Q: The target is a glutathione transferase from the Asteraceae, with this sequence: MPNDAYEKAQARFWVKFIAEKCHRAIFKVISSHGEEQAVAEAHEQLQFLENELNVRGNKFFGGDNIGLVDICAGYTVFWAGAAEEAIGTEVVVTKDKFPKIREWCDNCINCQVVKDGLPPRESLVAYYKGWFGKP

The starting design is an 86-residue minibinder: MSKKEKFEKKFEKFYKKEFKQMEKEAEDLLDDDDDGEEVKEIIESLKELEKKNEKASKIIMFELLYELQIKLAVLRLKKKIEKEKQ

Computed backbone of the complex, before any changes:
């Protein structure tokens, strides 16, 4: 019982962290076209997540099965990757800086419950080019 | 066609396709729990913003589409788990 309550509180914290800190920091990078301070701030937030993944050492955040944190992260990184391609920067979630996040998100988007909701990447790229792209 | 018109057409095409698909999926997945209520609220907010048809609303609509996608995946996971118990 205490471990279940602790794990639920952890999941709620990390979902909020990904949606509010990571997502917003990445959006700031995208809207500023990779401004150096925005990238540094995004990397700071992502480093907290990378450290937590290293400590946990699981395939998914809570163990062997996909859960809420994984779903949130998978969509967040997929959308961020399309946005980075659209603005011509590959500086936020890179393999050399965040290898655990990359591996983890690849595992997440290969799960059917996430995969079924993924929009065509090309459509997201086209949208981000229209919204944030330069001539 | 102006840059503004090209952007508005790209957004409209993406939004219509994705929201239509998400509404259809929600109809199949919704139940009366808290997660289903969150999905209903987001869909209603998107419909209200669509009526306004303002540029500022489109940024908010994009962020709500992102959130809706996540909430629907949670519902899909719940349904998969329920089927596995049967």
């Amino acid at each position: 019982m205490p471990n279940d309550a602790y794990e639920k509180a952890q999941a709620r914290f990390w979902v909020k962290f990904i949606a509010e800190k990571c997502h917003r920091a990445i959006f700031k990078v995208i809207s500023s076209h990779g401004e150096e301070q925005a990238v540094a701030e995004a990397h700071e937030q992502l480093q907290f997540l990378e450290n937590e993944l290293n400590v946990r050492g699981n395939k998914f955040f809570g163990g062997d099965n996909i859960g809420l944190v994984d779903i949130c992260a998978g969509y967040t990184v997929f959308w961020a990757g399309a946005a980075e391609e659209a603005i011509g920067t590959e500086v936020v979630v890179t393999k050399d800086k965040f290898p655990k996040i990359r591996e983890w998100c690849d595992n997440c988007i290969n799960c059917q419950v996430v995969k079924d909701g993924l929009p065509p990447r090309e459509s997201l790229v086209a949208y981000y080019k229209g919204w944030f792209g330069k001539p | 066609m102006s840059k503004k018109e090209k952007f508005e057409k790209k957004f409209e095409k993406f939004y219509k396709k994705e929201f239509k698909q998400m509404e259809k999926e929600a109809e199949d997945l919704l139940d009366d729990d808290d997660d289903g209520e969150e999905v209903k609220e987001i869909i209603e907010s998107l419909k209200e913003l669509e009526k306004k048809n303002e540029k500022a609303s489109k940024i908010i609509m994009f962020e709500l589409l992102y959130e809706l996608q996540i909430k629907l995946a949670v519902l899909r996971l719940k349904k998969k788990i329920e089927k596995e118990k049967q």

Where do they meet?

A: The binder's third helix lies along target His23, Ile71, Cys72, Tyr75, Thr76 and Trp79, reaching Val113 and Gly117. Its first helix brings Phe7, Phe11 and Phe14 against the target stretch from Pro119 to Trp131. All structures and changes in binding here are predicted, not measured.

Q: True or false: the binder loses binding with methionine in place of Lys55, glutamine in place of Glu63, and leucine in place of both Ile70 and Ala73.

A: True, predicted binding falls sharply. Originally, Glu63 hydrogen-bonds to target His23, while Ile70 and Ala73 rest against target Tyr75, and Lys55 has no lasting contact. Leucine may crowd the alanine's space, but the variant has no reliable pose to confirm that.

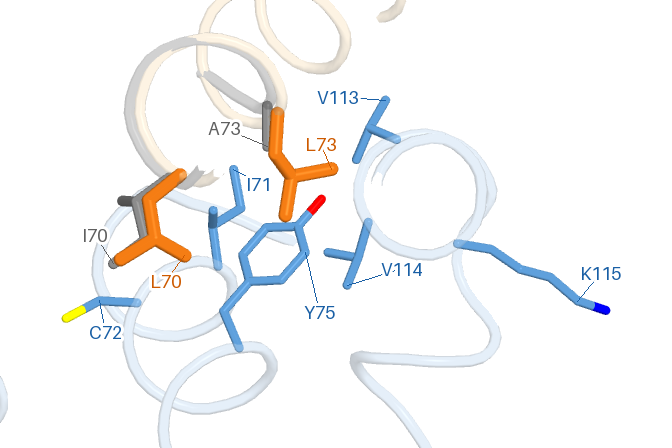
Leucines in place of Ile70 and Ala73, overlaid on the earlier pose near target Ile71 and Tyr75, with old side chains gray, new ones orange and target residues blue. Here and below, any dashes link polar atoms that lie close in one sampled model; only those that persist from model to model count as bonds in the text.

Q: With just leucine in place of Glu63, how does the binder compare with the start?

A: It is predicted to bind far worse, and cannot be placed with confidence. Leucine's side chain cannot hydrogen-bond to target His23, which suggests that this position needs a polar partner for the histidine.

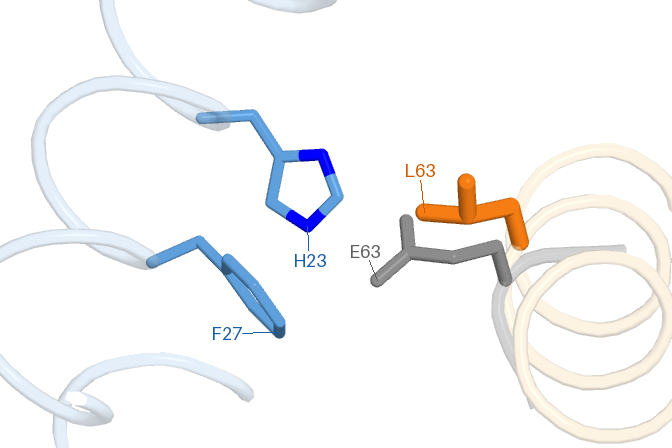
Leucine in place of Glu63, near target His23 and Phe27.

Q: Is glycine in place of Phe62 an upgrade or a downgrade?

A: A predicted upgrade, and this becomes the working design. The phenylalanine lies against target Trp79, Tyr127 and Tyr128, whereas glycine only grazes the first two. Lost contact alone doesn't explain a gain; perhaps removing the ring lets the helix settle more comfortably among these bulky aromatics.

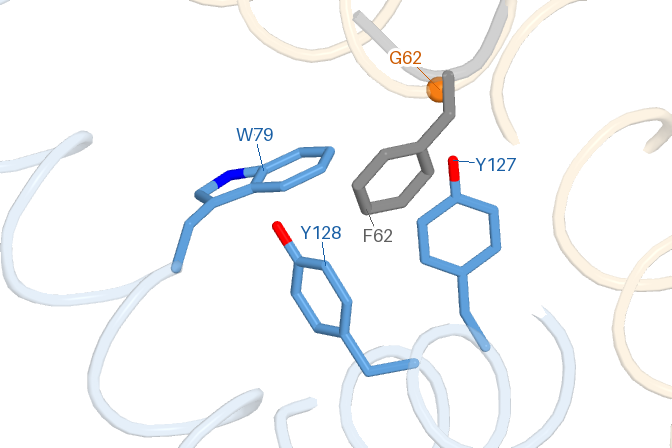
Glycine in place of Phe62, near target Trp79, Tyr127 and Tyr128.

Q: True or false: binding suffers with glycine in place of Glu18, isoleucine in place of both Val74 and Leu77, and glutamine in place of Arg76.

A: True, the computed loss is large, and no dependable pose emerges. Arg76 normally hydrogen-bonds to target Tyr75 and the Val113 backbone, which a shorter glutamine may not reach. The packing of Glu18 on target Pro119 and Leu77 on target Ile71 is also at stake.

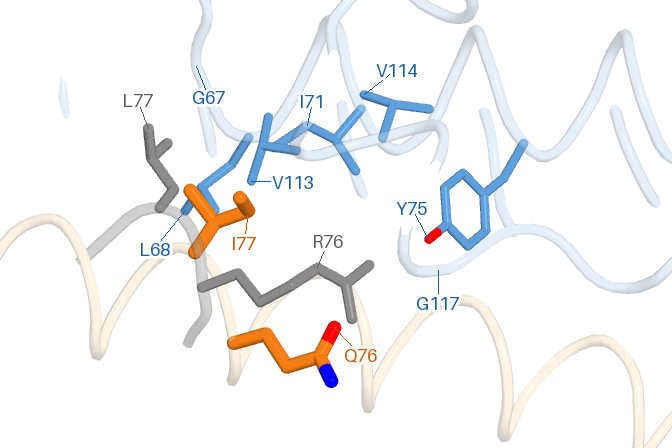
Isoleucine in place of Leu77 and glutamine in place of Arg76, near target Ile71, Tyr75 and Val113.

Q: How does a design compare with the working one given alanine in place of Lys55, leucine in place of Lys58, histidine in place of Gln69 and methionine in place of Ala73?

A: Its modelled binding is much weaker, and its placement uncertain. Gln69 bridges target Trp79 and the Gly117 backbone through hydrogen bonds. Histidine may miss that geometry, and methionine may be too long where Ala73 meets target Ile71 and Tyr75.

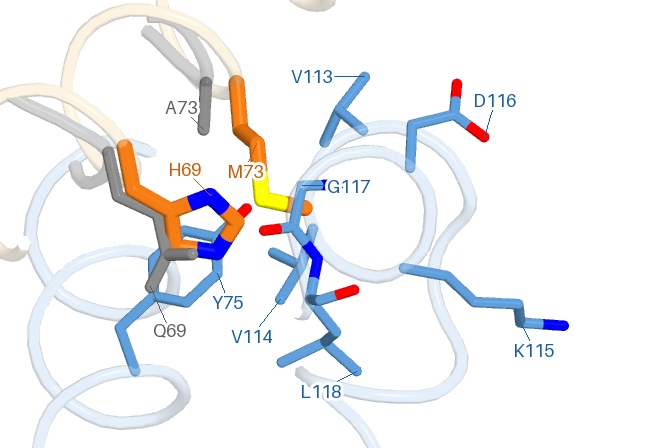
Histidine in place of Gln69 and methionine in place of Ala73, overlaid on the earlier pose near target Tyr75 and Gly117.

Q: Upgrade or downgrade: lysine in place of Gln21, glycine in place of Asp33, proline in place of Ile59 and arginine in place of Tyr66?

A: An upgrade in the prediction, so all four join Gly62 in the working design. Arg66 keeps the tyrosine's hydrogen bond to target Thr76 and its packing on Trp79, and adds a hydrogen bond to target His23. Binder Leu65 now meets that tryptophan too. Pro59 still rests on target Trp131, Lys21 brushes target Asp116 and Leu118, and Gly33 sits in a loop without steady target contact. Arginine's reach and hydrogen-bond donors plausibly help, but its share is not isolated.

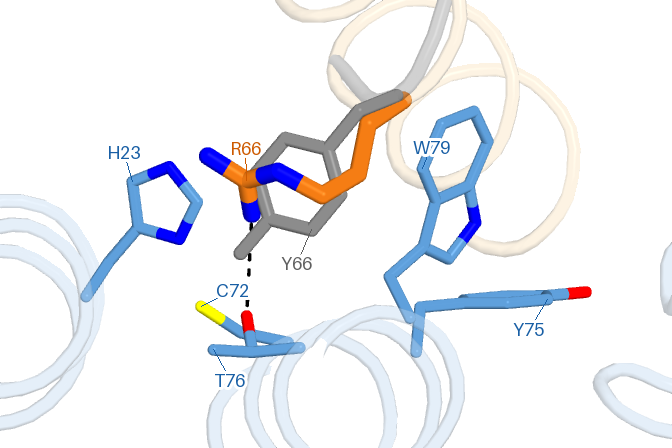
Arginine in place of Tyr66, near target His23, Thr76 and Trp79.

Q: True or false: it costs binding to put leucine in place of Lys4, alanine in place of Phe7, glutamine in place of Glu63 and phenylalanine in place of Gln69.

A: True, the predicted cost is heavy. Gln63 still hydrogen-bonds to target His23, and Leu4 reaches target Gly130. However, Phe69 gives up the hydrogen bonds to target Trp79 and Gly117, Ala7 loses target Lys129, and binder Phe14 leaves target Trp79, Leu124 and Tyr127. The new packing apparently cannot compensate.

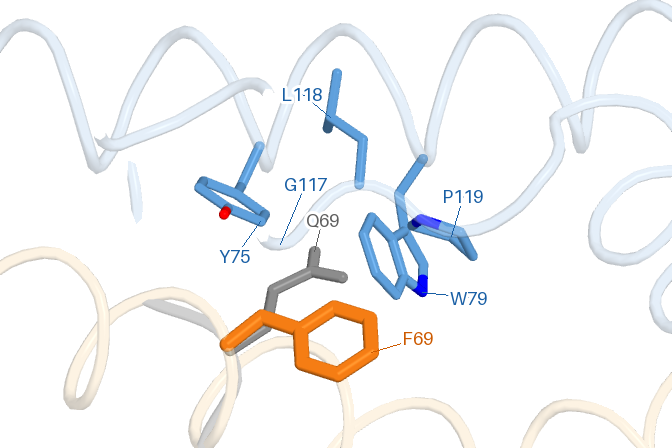
Phenylalanine in place of Gln69, near target Tyr75, Trp79 and Gly117.

Q: How does binding compare with tyrosine in place of Phe7, leucine in place of both Phe14 and Ile70, and alanine in place of Pro59?

A: It is expected to be far weaker, with no trustworthy pose. Phe14 spans target Trp79, Pro119, Ser123, Leu124 and Tyr127. Leucine may underfill that patch, though the other mutations could also contribute.

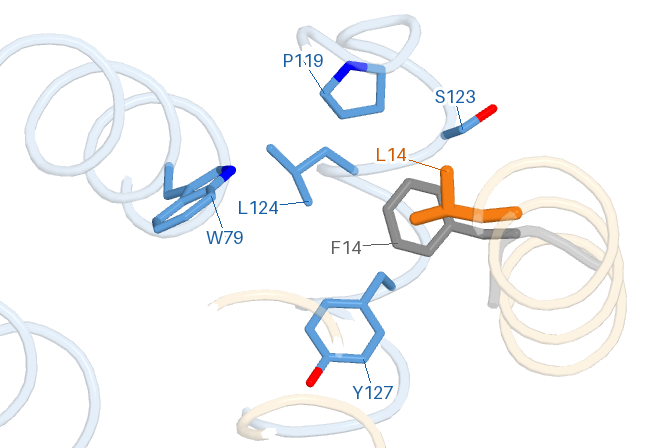
Leucine in place of Phe14, near target Trp79, Pro119 and Tyr127.

Q: Is it a step up or down to have isoleucine in place of both Lys58 and Ala73, valine in place of Gly62 and glycine in place of Leu65?

A: A long step down in predicted binding, leaving the pose unresolved. In the working design, Lys58 lies on target Trp131, the Gly62 backbone hydrogen-bonds to target Tyr127, and Leu65 covers target Trp79. Branched side chains may crowd positions 62 and 73, while glycine at 65 removes a packing surface.

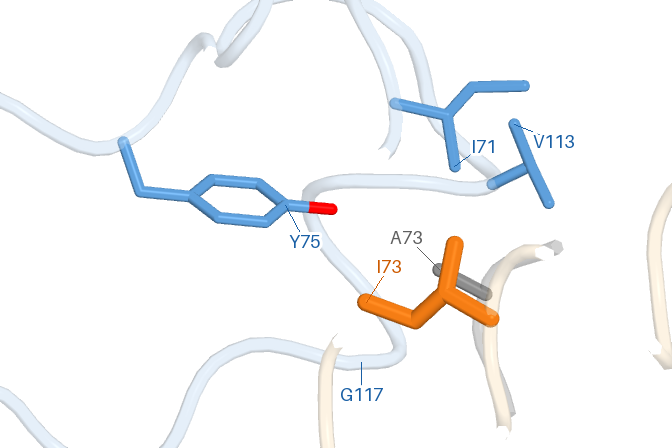
Isoleucine in place of Ala73, near target Ile71, Tyr75 and Val113.

Q: True or false: isoleucine in place of Lys10 weakens binding.

A: True, modelled binding drops. Lysine rests against target Ala126, which the shorter isoleucine hardly reaches. New contacts form elsewhere, but binder Phe7 loses target Lys129, Phe14 loses target Trp79, and Arg66 loses its hydrogen bond to target His23, suggesting a shift across the interface.

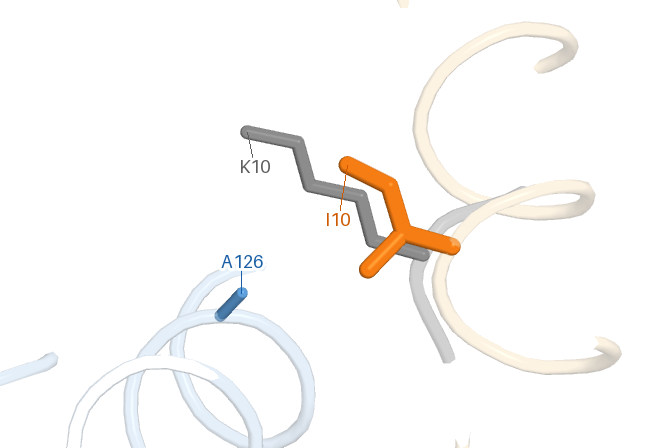
Isoleucine in place of Lys10, near target Ala126.

Q: With glutamine in place of Phe7, how does the binder compare with the working design?

A: It is predicted to bind worse. The ring's contacts with target Ala126 and Lys129 give way to contact with Gly130. Binder Lys10 also leaves target Ala126, and the hydrogen bonds from Arg66 to target His23 and Gln69 to target Gly117 disappear. The ring may help seat both helices.

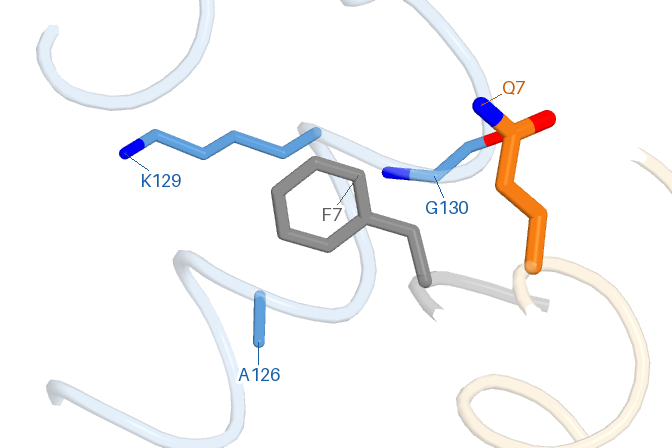
Glutamine in place of Phe7, near target Ala126, Lys129 and Gly130.

Q: Upgrade or downgrade: tyrosine in place of Phe11, lysine in place of Arg66, methionine in place of Gln69 and arginine in place of Lys80?

A: A large computed downgrade, without a credible pose. Methionine cannot reproduce Gln69's hydrogen bonds, and lysine may not bridge target His23 and Thr76 as arginine does. Tyrosine also adds a hydroxyl where Phe11 meets target Tyr127 and Trp131. Any of these could matter.

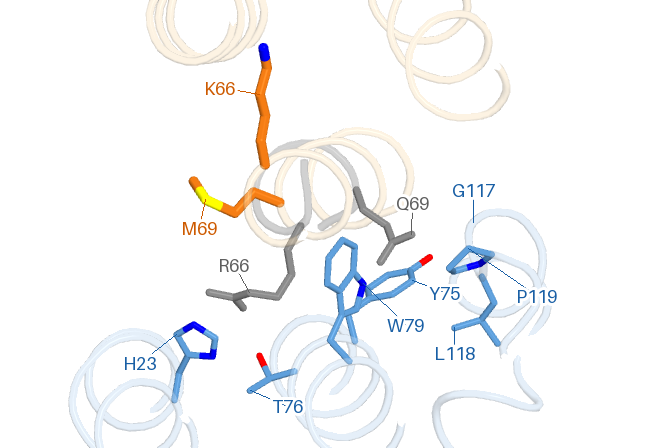
Methionine in place of Gln69 and lysine in place of Arg66, overlaid on the earlier pose near target His23, Thr76 and Trp79.

Q: True or false: binding declines with tryptophan in place of Phe7, arginine in place of Glu18, alanine in place of Pro59 and histidine in place of Arg76.

A: True, and steeply in the prediction. The new contacts are uncertain. Histidine may fall short of Arg76's partners, target Tyr75 and Val113, while the first helix takes on a larger ring and a reversed charge.

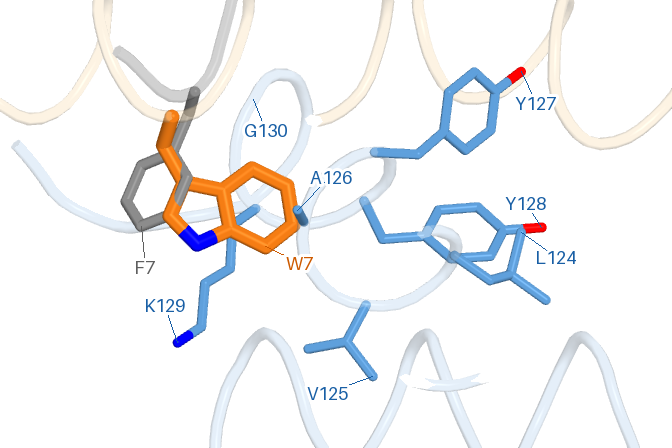
Tryptophan in place of Phe7, overlaid on the earlier pose near target Ala126 and Lys129.

Q: How does the binder fare with valine in place of Lys58, arginine in place of Pro59, lysine in place of Arg76 and isoleucine in place of Leu77?

A: Its predicted binding is far below the working design's. Lys76 lacks arginine's hydrogen bonds and only skims target Val113. Ile77 keeps target Ile71 and Val113 but loses the loop residues Ile66 and Gly67. Val58 leaves target Trp131, though Arg59 stays on it. Even similar side chains seem to differ here in reach and fit.

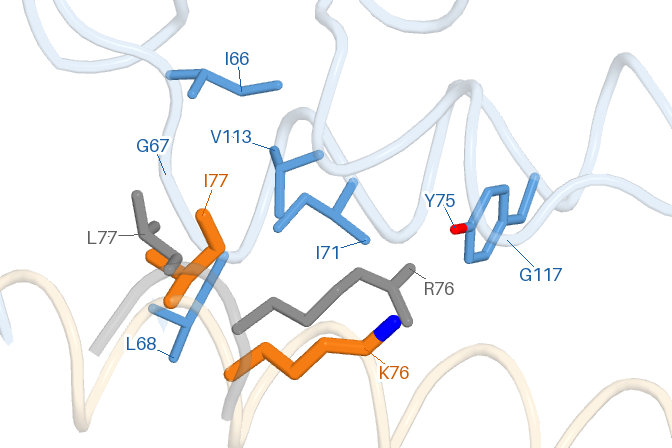
Isoleucine in place of Leu77 and lysine in place of Arg76, near target Ile66, Tyr75 and Val113.

Q: Is it an upgrade or a downgrade to put asparagine in place of Lys10, leucine in place of Phe14, alanine in place of Glu18 and arginine in place of Leu77?

A: A severe downgrade as modelled, with no settled placement. The first helix's side chains shrink along target Pro119 to Tyr127, and arginine brings charge to Leu77's nonpolar patch around target Ile66 and Ile71. Both are plausible causes.

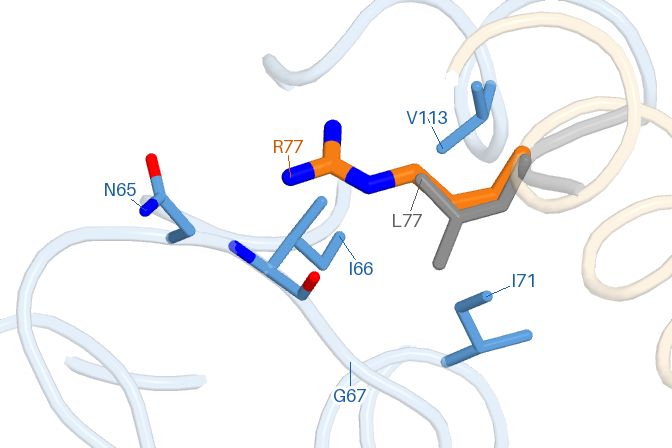
Arginine in place of Leu77, overlaid on the earlier pose near target Ile66, Ile71 and Val113.

Q: True or false: tryptophan in place of Lys10 costs some binding.

A: True, predicted binding is weaker. Tryptophan keeps target Ala126 and adds Ser123, and backbone hydrogen bonds appear elsewhere. Yet binder Phe7 loses target Lys129, and Phe14 loses target Trp79 and Leu124. As with isoleucine here, disturbing the neighbouring rings may outweigh the gains.

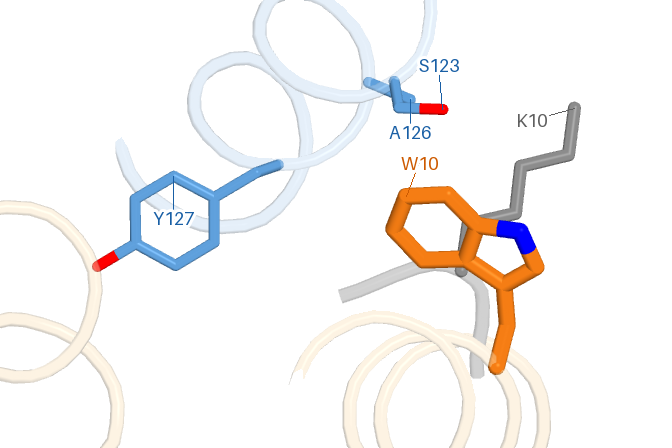
Tryptophan in place of Lys10, near target Ser123, Ala126 and Tyr127.

Q: How does a design compare when it has leucine in place of Phe7, lysine in place of Glu18, glutamate in place of Arg66 and proline in place of Ala73?

A: It is computed to bind much worse, and its pose is unreliable. Glutamate lacks arginine's donors for target His23 and Thr76, and proline may distort the third helix where it meets target Tyr75.

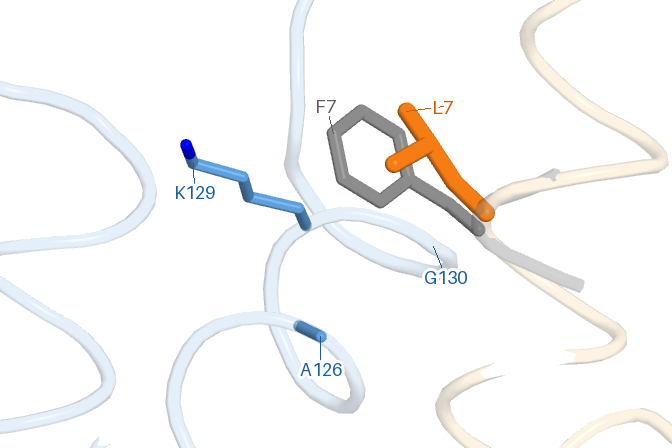
Leucine in place of Phe7, overlaid on the earlier pose near target Ala126 and Lys129.

Q: Upgrade or downgrade: tyrosine in place of Phe7, leucine in place of Lys21, lysine in place of Leu65 and serine in place of Arg66?

A: A major predicted downgrade, with no clear bound arrangement. Leu65 and Arg66 both lean on target Trp79, so charging one and shortening the other could uncover that ring. Serine is probably also too short to bridge target His23 and Thr76.

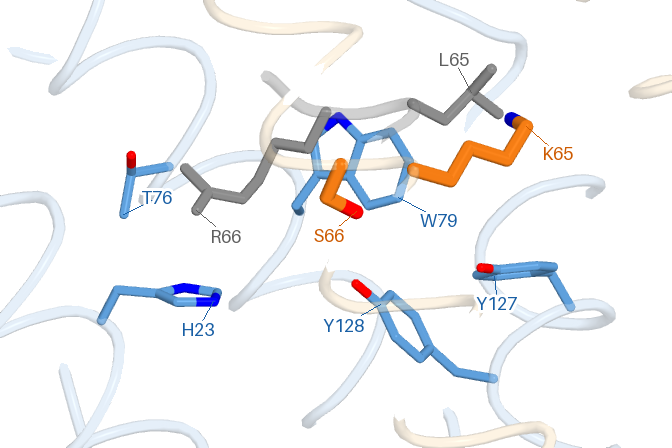
Serine in place of Arg66 and lysine in place of Leu65, overlaid on the earlier pose near target His23, Thr76 and Trp79.

Q: True or false: tryptophan in place of Phe7, on its own, reduces binding.

A: True, expected binding falls. Tryptophan meets the same target residues, Ala126 and Lys129, but packing is lost between binder Lys10 and target Ala126, Phe14 and target Trp79, and Gln69 and target Gly117. The larger ring may nudge the binder out of position.

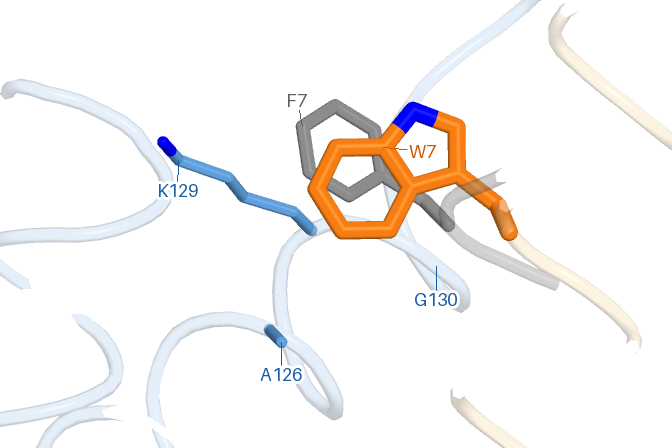
Tryptophan in place of Phe7, near target Ala126, Lys129 and Gly130.

Q: Which design is best overall?

A: The one with lysine in place of Gln21, glycine in place of both Asp33 and Phe62, proline in place of Ile59 and arginine in place of Tyr66. It is predicted to bind far better than the start, with a confidently modelled interface.

Its sequence is: MSKKEKFEKKFEKFYKKEFKKMEKEAEDLLDDGDDGEEVKEIIESLKELEKKNEKASKPIMGELLRELQIKLAVLRLKKKIEKEKQ

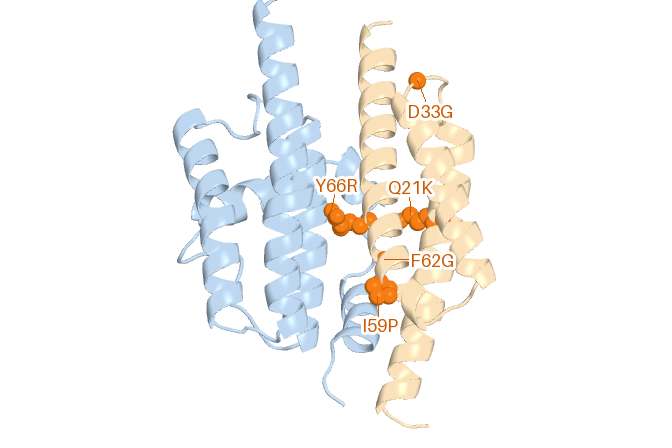
The whole final complex, with the target pale blue, the binder pale orange and side chains that differ from the start as orange spheres.

Q: What does this target want from a binder?

A: The predictions favor a third helix with well-placed polar side chains: Glu63 for target His23, Arg66 for target His23 and Thr76, Gln69 for target Trp79 and Gly117, and Arg76 for target Tyr75 and Val113. Around them, they favor glycine over phenylalanine at 62, a small Ala73, and nonpolar packing from Leu65, Ile70 and Leu77. On the first helix, they favor Phe7, Phe11 and Phe14 along target Pro119 to Trp131, with Lys10 beside target Ala126.

Single mutations argue against leucine at 63, isoleucine or tryptophan at 10, and glutamine or tryptophan at 7. More tentatively, since the mutations come in groups, the predictions discourage enlarging Ala73, shrinking Phe14, shortening either arginine, replacing Gln69's amide, or putting charge at 65 or 77.